# Designing a nanobody against a bacterial DUF4398 domain-containing protein

Target sequence: MRRLIVICALATLATSCASIDTATGVRQVAKDIDAARAERLDAGSKYEFEAALLYLEYAIQLQGRGEYEMAKGYVAKAQQALVQGREQLEINLKWQRVVEDKKAQASQPEGGVQP

Starting nanobody, numbered sequentially along the chain: QVQLQESGGGLVQAGGSLRLSCTTSGLTFDDYSISWFRQAPGEEREFVGAIILLDGSTDYADSVKGRFTISRDNAKNTFYLQMNSLKTEDTAVYYCAAVYGPPGKREYYYDYWGQGTQVTVSS

Backbone model:
Amino acid sequence: MRRLIVICALATLATSCASIDTATGVRQVAKDIDAARAERLDAGSKYEFEAALLYLEYAIQLQGRGEYEMAKGYVAKAQQALVQGREQLEINLKWQRVVEDKKAQASQPEGGVQP
Amino acid sequence: QVQLQESGGGLVQAGGSLRLSCTTSGLTFDDYSISWFRQAPGEEREFVGAIILLDGSTDYADSVKGRFTISRDNAKNTFYLQMNSLKTEDTAVYYCAAVYGPPGKREYYYDYWGQGTQVTVSS
């Protein structure tokens, strides 16, 4: 009886610490997603941005079910998706510059000819 | 339709060099990007490098930067991966891949894939 009560109390404290860690991680990912949206990851690297949103949604659902270790796993996956998205955004912005440079070149040498 | 075929794989000693080829058909415009990926046993496909056909610019994974070079044939039907200073960690099946639009660093960005060619680097 007394050993079971002590075990339950320790399990409650461990659950409370994991809950705090999870809530901190969820809050930080939500802030990182807001920053990523301001950088236009939602348009510029859509796959990774949507993955980050989905992983955060899973983390919040698991947090609400008390599945804190799994929720922290999805917090980490969301953070990784945002890192990958920033790398891809750089590639996509370079692509846009190349396309715009090609358009500028195509519009320059048309002088002097009447159709 | 776009078709890709890799060749040039084989066995090479560490420190050696190898050149892979990706022969293409169906690339009707310069709006494609071509990339090389590699896959070691039990691992996911890893980005190696890409070439943007519109301007010929290249990008490489940090693990191969300075050692690997992507180039294009003047006829625009063949792409090369020149691999120098090879390490045992470079042992993998190498794939070329193509997409209409910007290149991506993840395999899900690519619509067309070759069959792969084995590269084995012995110590």
């Amino acid at each position: 009886m007394r050993r079971l009560i002590v075990i339950c109390a320790l399990a409650t404290l461990a659950t409370s610490c994991a809950s705090i860690d999870t809530a901190t991680g969820v809050r930080q990912v939500a802030k990182d997603i807001d920053a990523a949206r301001a950088e236009r990851l939602d348009a510029g690297s859509k796959y990774e941005f949507e993955a980050a949103l989905l992983y955060l949604e899973y983390a919040i659902q698991l947090q609400g079910r008390g599945e804190y270790e799994m929720a922290k796993g999805y917090v980490a996956k969301a953070q990784q998706a945002l890192v990958q998205g920033r790398e891809q955004l750089e590639i996509n912005l370079k692509w846009q510059r190349v396309v715009e440079d090609k358009k500028a070149q195509a519009s320059q040498p048309e002088g002097g000819v009447q159709p | 339709q776009v078709q890709l075929q890799e060749s040039g794989g084989g066995l090479v000693q560490a420190g050696g060099s190898l050149r892979l080829s990706c022969t293409t058909s169906g690339l009707t415009f310069d709006d494609y990007s071509i990339s090389w990926f590699r896959q070691a046993p039990g691992e996911e496909r890893e980005f190696v490098g890409a070439i943007i056909l519109l301007d010929g610019s290249t990008d490489y994974a940090d693990s191969v930067k300075g050692r690997f070079t992507i180039s294009r044939d003047n006829a625009k039907n063949t792409f090369y991966l020149q691999m120098n200073s090879l390490k045992t960690e470079d042992t993998a099946v190498y794939y070329c891949a193509a997409v209409y639009g910007p290149p991506g660093k993840r395999e899900y960005y690519y619509d067309y894939w070759g069959q792969g060619t084995q590269v084995t680097v012995s110590s």

All structures and binding effects described here come from computation rather than experiment.

## Round 1

The binder's CDR2 residue Leu54 packs against target Trp95, Val98 and Lys102, and makes a backbone hydrogen bond with that lysine. What does Leu54Ile do?

Prediction: The replacement is predicted to be harmless, with no clear benefit, so the starting design remains the reference. Isoleucine gives up Trp95 and the hydrogen bond but reaches Val99, perhaps an even trade.

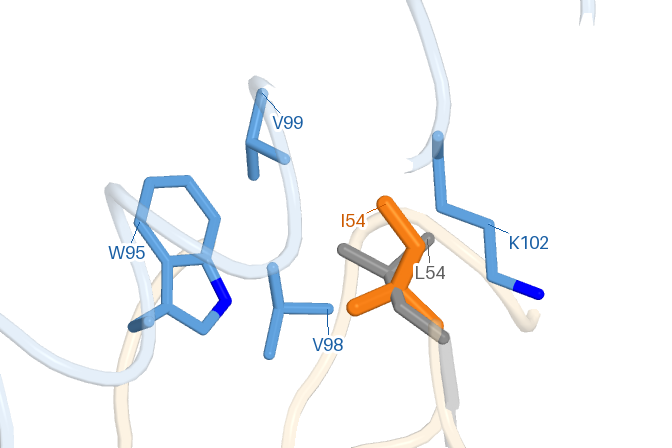
Leu54Ile beside target Trp95, Val98, Val99 and Lys102, with the old side chain gray, the new one orange and target residues blue. Throughout, dashed lines are the polar contacts of just the one model drawn; the text counts only contacts that most of the models share.

## Round 2

Binder Gly101, in CDR3, only grazes target Trp95. How does Gly101Leu compare?

Prediction: Predicted affinity is lower, and no reliable binding pose emerges. The loop may need glycine's small size or backbone freedom.

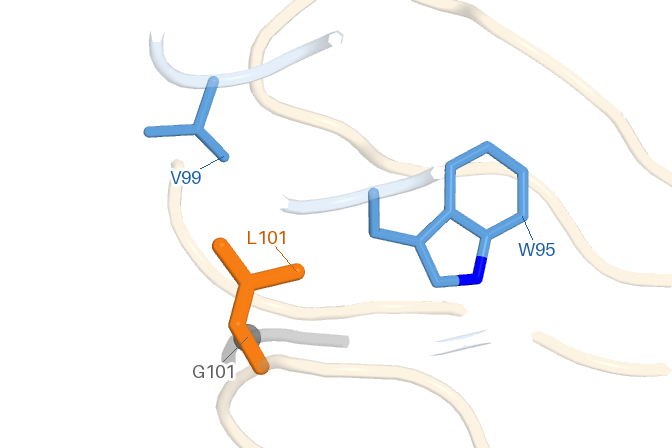
Gly101Leu near target Trp95 and Val99.

## Round 3

Binder Ile52, in CDR2, rests on target Trp95, which Gly101 brushes. What follows from Ile52Ala/Gly101Arg?

Prediction: The variant is predicted to bind more weakly, and its placement is uncertain. Lost hydrophobic packing or a crowded loop could be responsible.

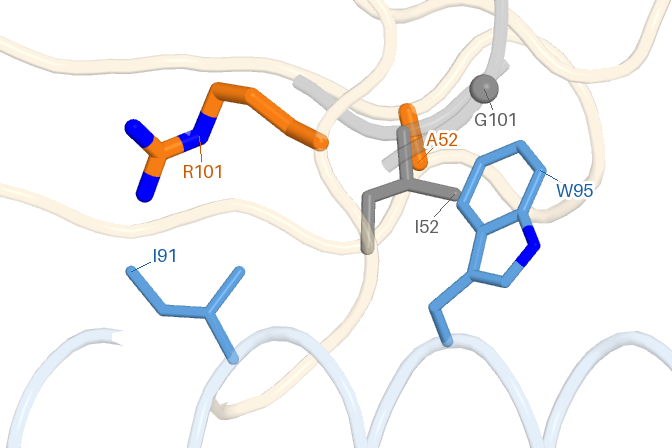
Ile52Ala/Gly101Arg laid onto the earlier pose, with target Ile91 and Trp95.

## Round 4

In the binder's CDR3, Gly104 skims target Gln88, while Tyr108 packs against Tyr47 and hydrogen-bonds to Glu48. What is the effect of Gly104Pro/Tyr108Lys?

Prediction: The pair is predicted to be harmful, leaving no dependable pose. Proline may restrict the loop, but its effect cannot be separated from lysine's.

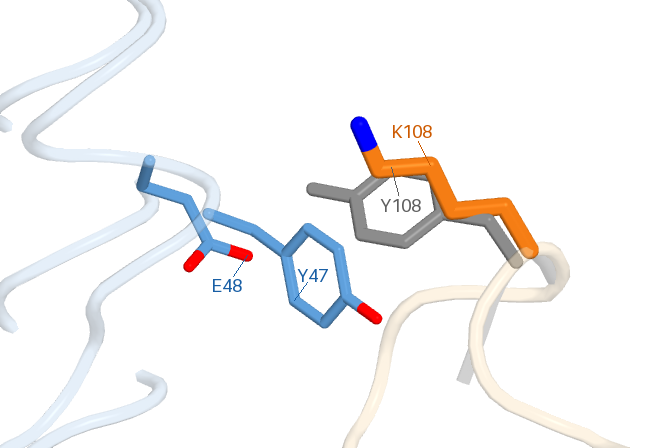
Tyr108Lys laid onto the earlier pose, with target Tyr47 and Glu48.

## Round 5

Binder Tyr108 still meets target Tyr47 and Glu48. What about Tyr108Glu alone?

Prediction: Predicted affinity is much higher, and this design becomes the reference. Glu108 loses the bond to Glu48 but packs against Tyr47 and makes a backbone hydrogen bond with it. Binder Arg106 now lies against both target residues, suggesting that removing the ring lets the loop settle better.

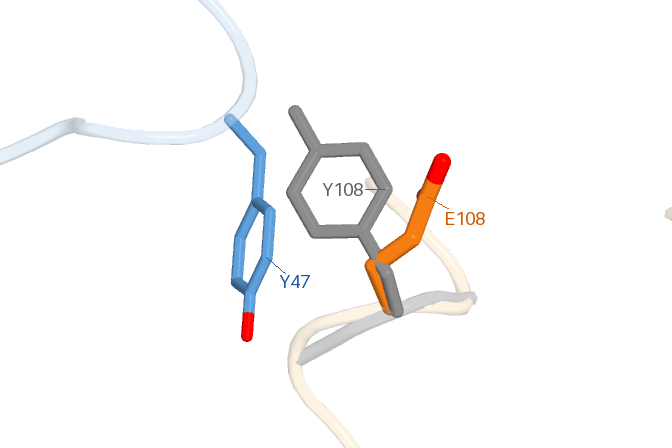
Tyr108Glu beside target Tyr47, with the old binder laid onto the new pose.

## Round 6

In the reference's CDR3, Pro102 contacts target Asn92 and Trp95, and Arg106 contacts Tyr47 and Glu48. How does Pro102Met/Arg106His fare?

Prediction: Binding is predicted to be much weaker, with no trustworthy pose. Proline's rigidity, arginine's reach and charge, or both may be needed.

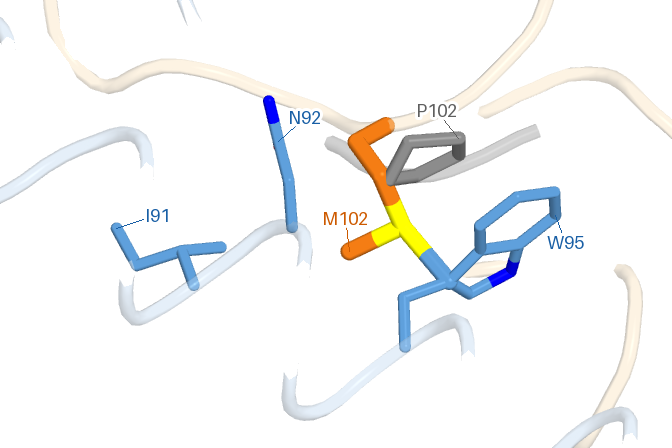
Pro102Met near target Ile91, Asn92 and Trp95.

## Round 7

Binder Gly101 now makes a backbone hydrogen bond with target Trp95. Its CDR3 neighbor Lys105 makes one with Gln88 and packs against Ile91, while Arg106 covers Tyr47 and Glu48. What does Gly101Ser/Lys105Thr/Arg106Gly do?

Prediction: The combination is predicted to be very harmful, and the complex cannot be modelled reliably. Shortening two long side chains probably removes packing, though the serine may also contribute.

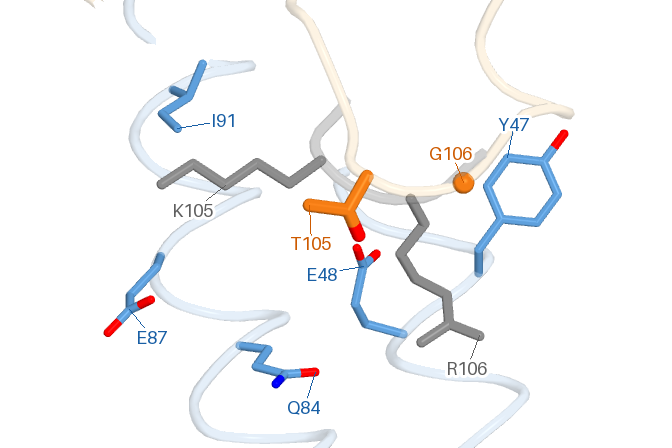
Lys105Thr/Arg106Gly with target Tyr47, Glu48, Gln84, Glu87 and Ile91.

## Round 8

In the binder's CDR2, Asp55 touches target Val98 and Ser57 hydrogen-bonds to Lys94; in CDR3, Gly101 bonds to Trp95. How does Asp55Glu/Ser57Asn/Gly101Arg compare?

Prediction: Predicted affinity is far lower, without a convincing pose. Every variant replacing Gly101 has lost ground, which casts suspicion on the arginine without clearing the other replacements.

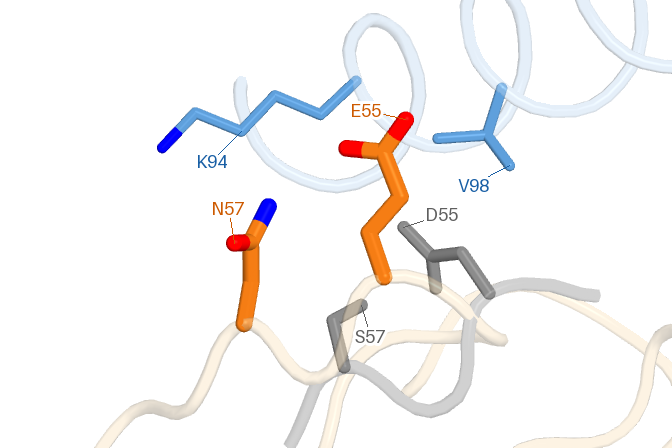
Asp55Glu/Ser57Asn near target Lys94 and Val98.

## Round 9

Binder Phe29, in CDR1, has no stable target contact. Pro103, in CDR3, packs against target Ile91 and makes a backbone hydrogen bond with Gln88. What comes of Phe29Asn/Pro103Tyr?

Prediction: This variant is predicted to bind more tightly and becomes the reference. Asn29 stays off the target and Tyr103 keeps proline's partners, so the contacts alone do not explain the gain.

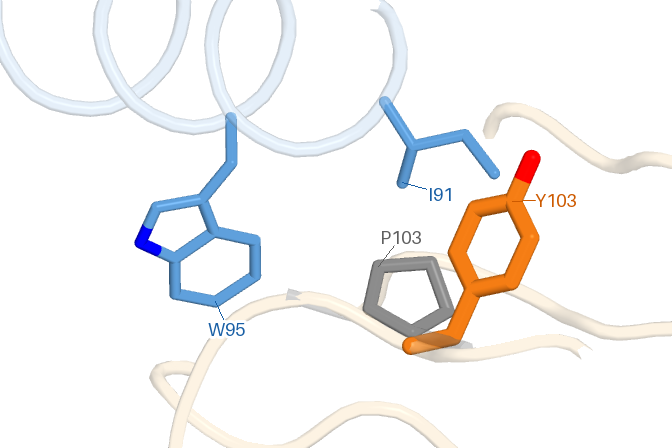
Pro103Tyr beside target Ile91 and Trp95.

## Round 10

Binder Tyr109, in CDR3, packs against target Tyr47, Glu48 and Gln88 and hydrogen-bonds to Glu48. What happens with Tyr109Asn?

Prediction: The variant is predicted to bind far more weakly. Asn109 makes no lasting contact, and binder Lys105 loses its bond to Gln88, Arg106 its contact with Glu48, and Glu108 its packing on Tyr47. The tyrosine appears to anchor this whole stretch.

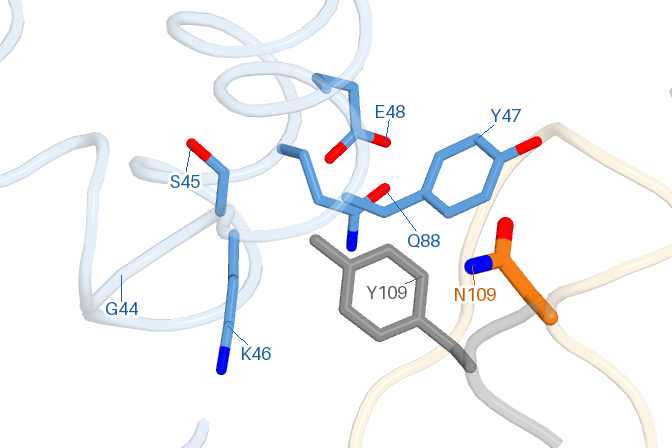
Tyr109Asn with target Tyr47, Glu48 and Gln88.

## Round 11

Binder Asp31, in CDR1, grazes target Trp95. In CDR3, Tyr100 has no steady contact, while Lys105 engages target Gln88 and Ile91. What does Asp31Tyr/Tyr100Ala/Lys105Arg do?

Prediction: The set is predicted to be helpful and is carried forward as the reference. Tyr31 packs against Trp95 and Val99, Ala100 stays off the target, and Arg105 keeps lysine's contacts. An aromatic ring plausibly suits this hydrophobic patch better than a carboxylate, though no replacement is tested alone.

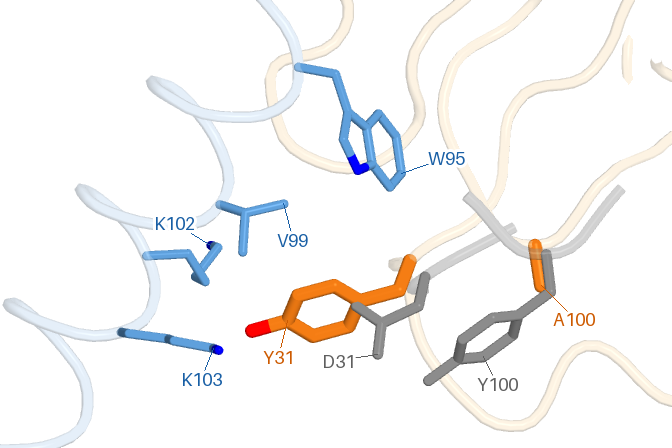
Asp31Tyr/Tyr100Ala with target Trp95, Val99, Lys102 and Lys103.

## Round 12

Binder Glu108 lies against target Tyr47. How does the shorter side chain of Glu108Asp compare?

Prediction: Predicted affinity is lower. Aspartate keeps both the charge and the Tyr47 contact, so neither explains the drop; glutamate's extra length may give a better fit.

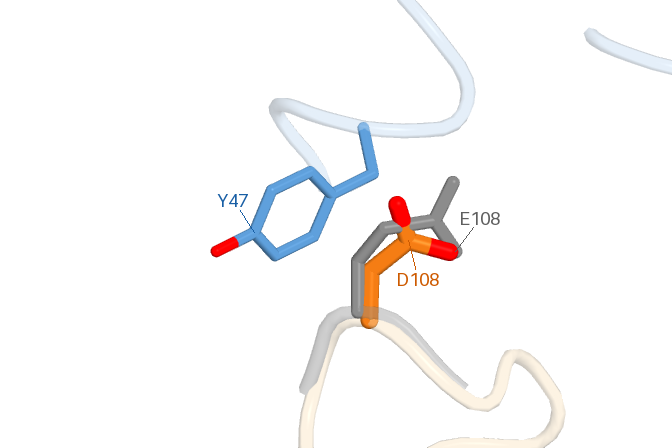
Glu108Asp beside target Tyr47.

## Round 13

Binder Arg106 packs against target Tyr47 and Glu48. What is the effect of Arg106Gly by itself?

Prediction: Weaker binding is predicted. Glycine holds neither contact, suggesting that a long, positive side chain suits this aromatic and acidic patch.

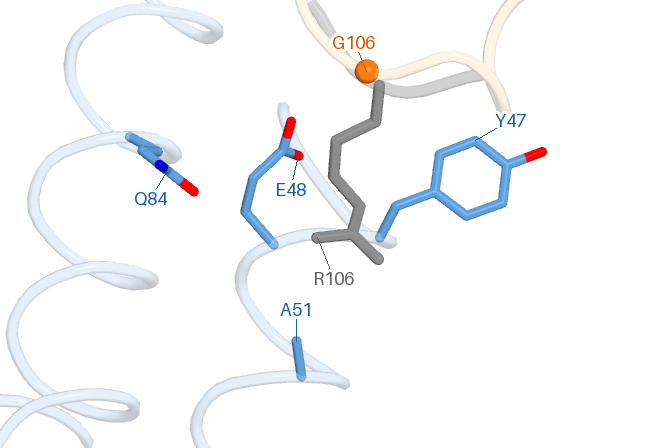
Arg106Gly with target Tyr47, Glu48, Ala51 and Gln84.

## Round 14

Binder Tyr31 covers target Trp95 and Val99, Asp55 touches Val98, and Pro102 meets Asn92 and Trp95. What follows from Tyr31Gln/Asp55Met/Pro102Val?

Prediction: Predicted affinity falls sharply. Gln31 and Val102 only brush Trp95, and Met55 shifts to Lys94. Binder Ile52 and Ser57 lose Lys94, and Arg105 loses its bond to Gln88. A new salt bridge from binder Asp30 to target Lys102 apparently cannot offset these losses.

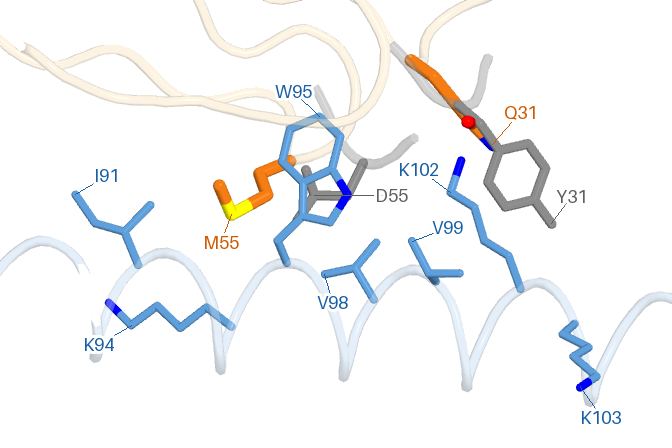
Asp55Met/Tyr31Gln with target Lys94, Trp95, Val98 and Val99.

## Round 15

Binder Tyr32 (CDR1) skims target Trp95, Asp59 (CDR2) skims Ile91, and Tyr109 engages Tyr47, Glu48 and Gln88. How does Tyr32Lys/Asp59Glu/Tyr109Thr fare?

Prediction: The trio is predicted to be harmful. Lys32 still grazes Trp95, but Glu59 and Thr109 make no stable contact. Binder Tyr31 and Leu54 lose Trp95, while Arg105 trades its Gln88 bond for a salt bridge with target Glu87. Given round 10, losing Tyr109 is a likely contributor.

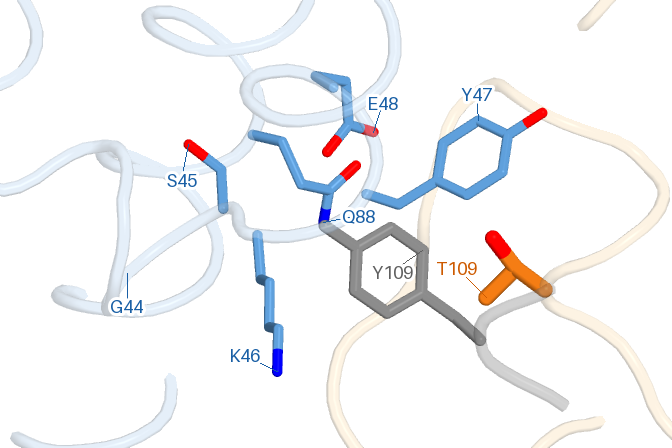
Tyr109Thr with target Tyr47, Glu48 and Gln88.

## Round 16

Binder Tyr103 packs against target Ile91 and makes a backbone hydrogen bond with Gln88. What does Tyr103Leu do?

Prediction: The variant is predicted to bind more weakly. Leucine keeps both interactions, yet binder Ile52 and Ser57 lose target Lys94. The aromatic ring may help position the neighboring CDR2 loop.

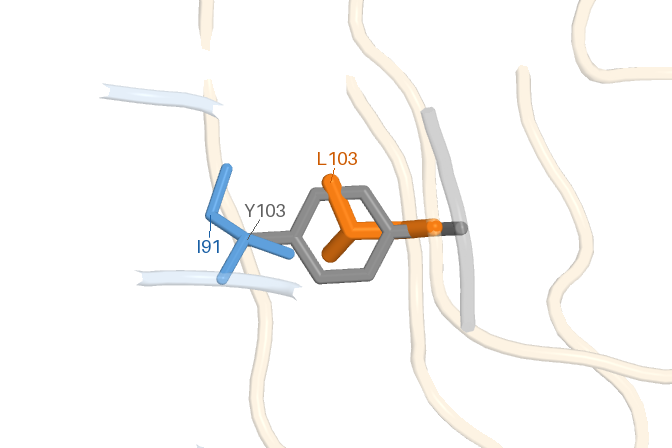
Tyr103Leu beside target Ile91.

## Round 17

Binder Ile52 packs against target Lys94 and Trp95, and Pro102 against Asn92 and Trp95. How does Ile52Leu/Pro102Ala compare?

Prediction: Much lower affinity is predicted, and no reliable pose is found. Both replacements may disturb the fit around Trp95, and their effects cannot be separated.

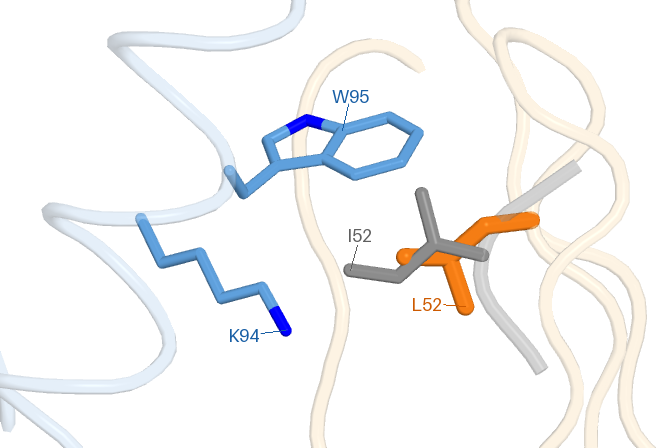
Ile52Leu near target Lys94 and Trp95.

## What the predictions favor

The best design is the reference from round 11. It carries Phe29Asn/Asp31Tyr/Tyr100Ala/Pro103Tyr/Lys105Arg/Tyr108Glu, has a confidently modelled interface and is predicted to bind much more tightly than the start.

Final nanobody: QVQLQESGGGLVQAGGSLRLSCTTSGLTNDYYSISWFRQAPGEEREFVGAIILLDGSTDYADSVKGRFTISRDNAKNTFYLQMNSLKTEDTAVYYCAAVAGPYGRREEYYDYWGQGTQVTVSS

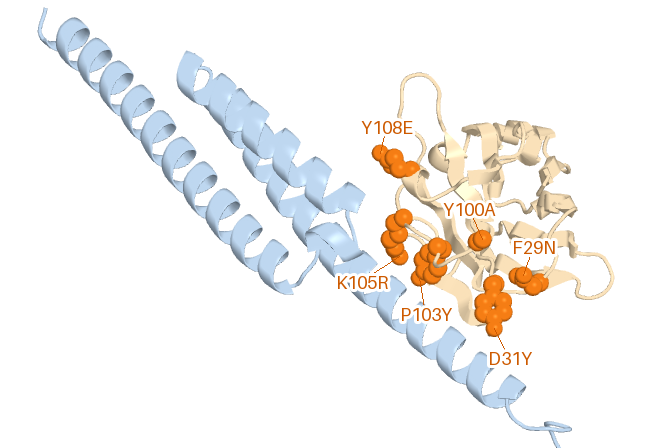
The final complex, with the target pale blue, the binder pale orange and side chains that differ from the start as orange spheres.

Around target Trp95, Val98 and Val99, the predictions favor hydrophobic packing from binder Tyr31, Ile52, Pro102 and either leucine or isoleucine at 54. Small polar residues line the edge, with binder Ser57 bonding to target Lys94 and Asp55 touching Val98.

At target Gln88 and Ile91, they favor backbone hydrogen bonds and packing from binder positions 103 and 105, with tyrosine over leucine at 103 and a long lysine or arginine at 105. At target Tyr47 and Glu48, they favor binder Tyr109, Arg106 and glutamate at 108 over tyrosine or aspartate.

They argue against small polar residues at binder position 109, removing the side chain at 106 and adding bulk at Gly101. Replacing Pro102 also looks risky, although it is only tried alongside other replacements. New salt bridges do not appear to make up for lost packing and hydrogen bonds.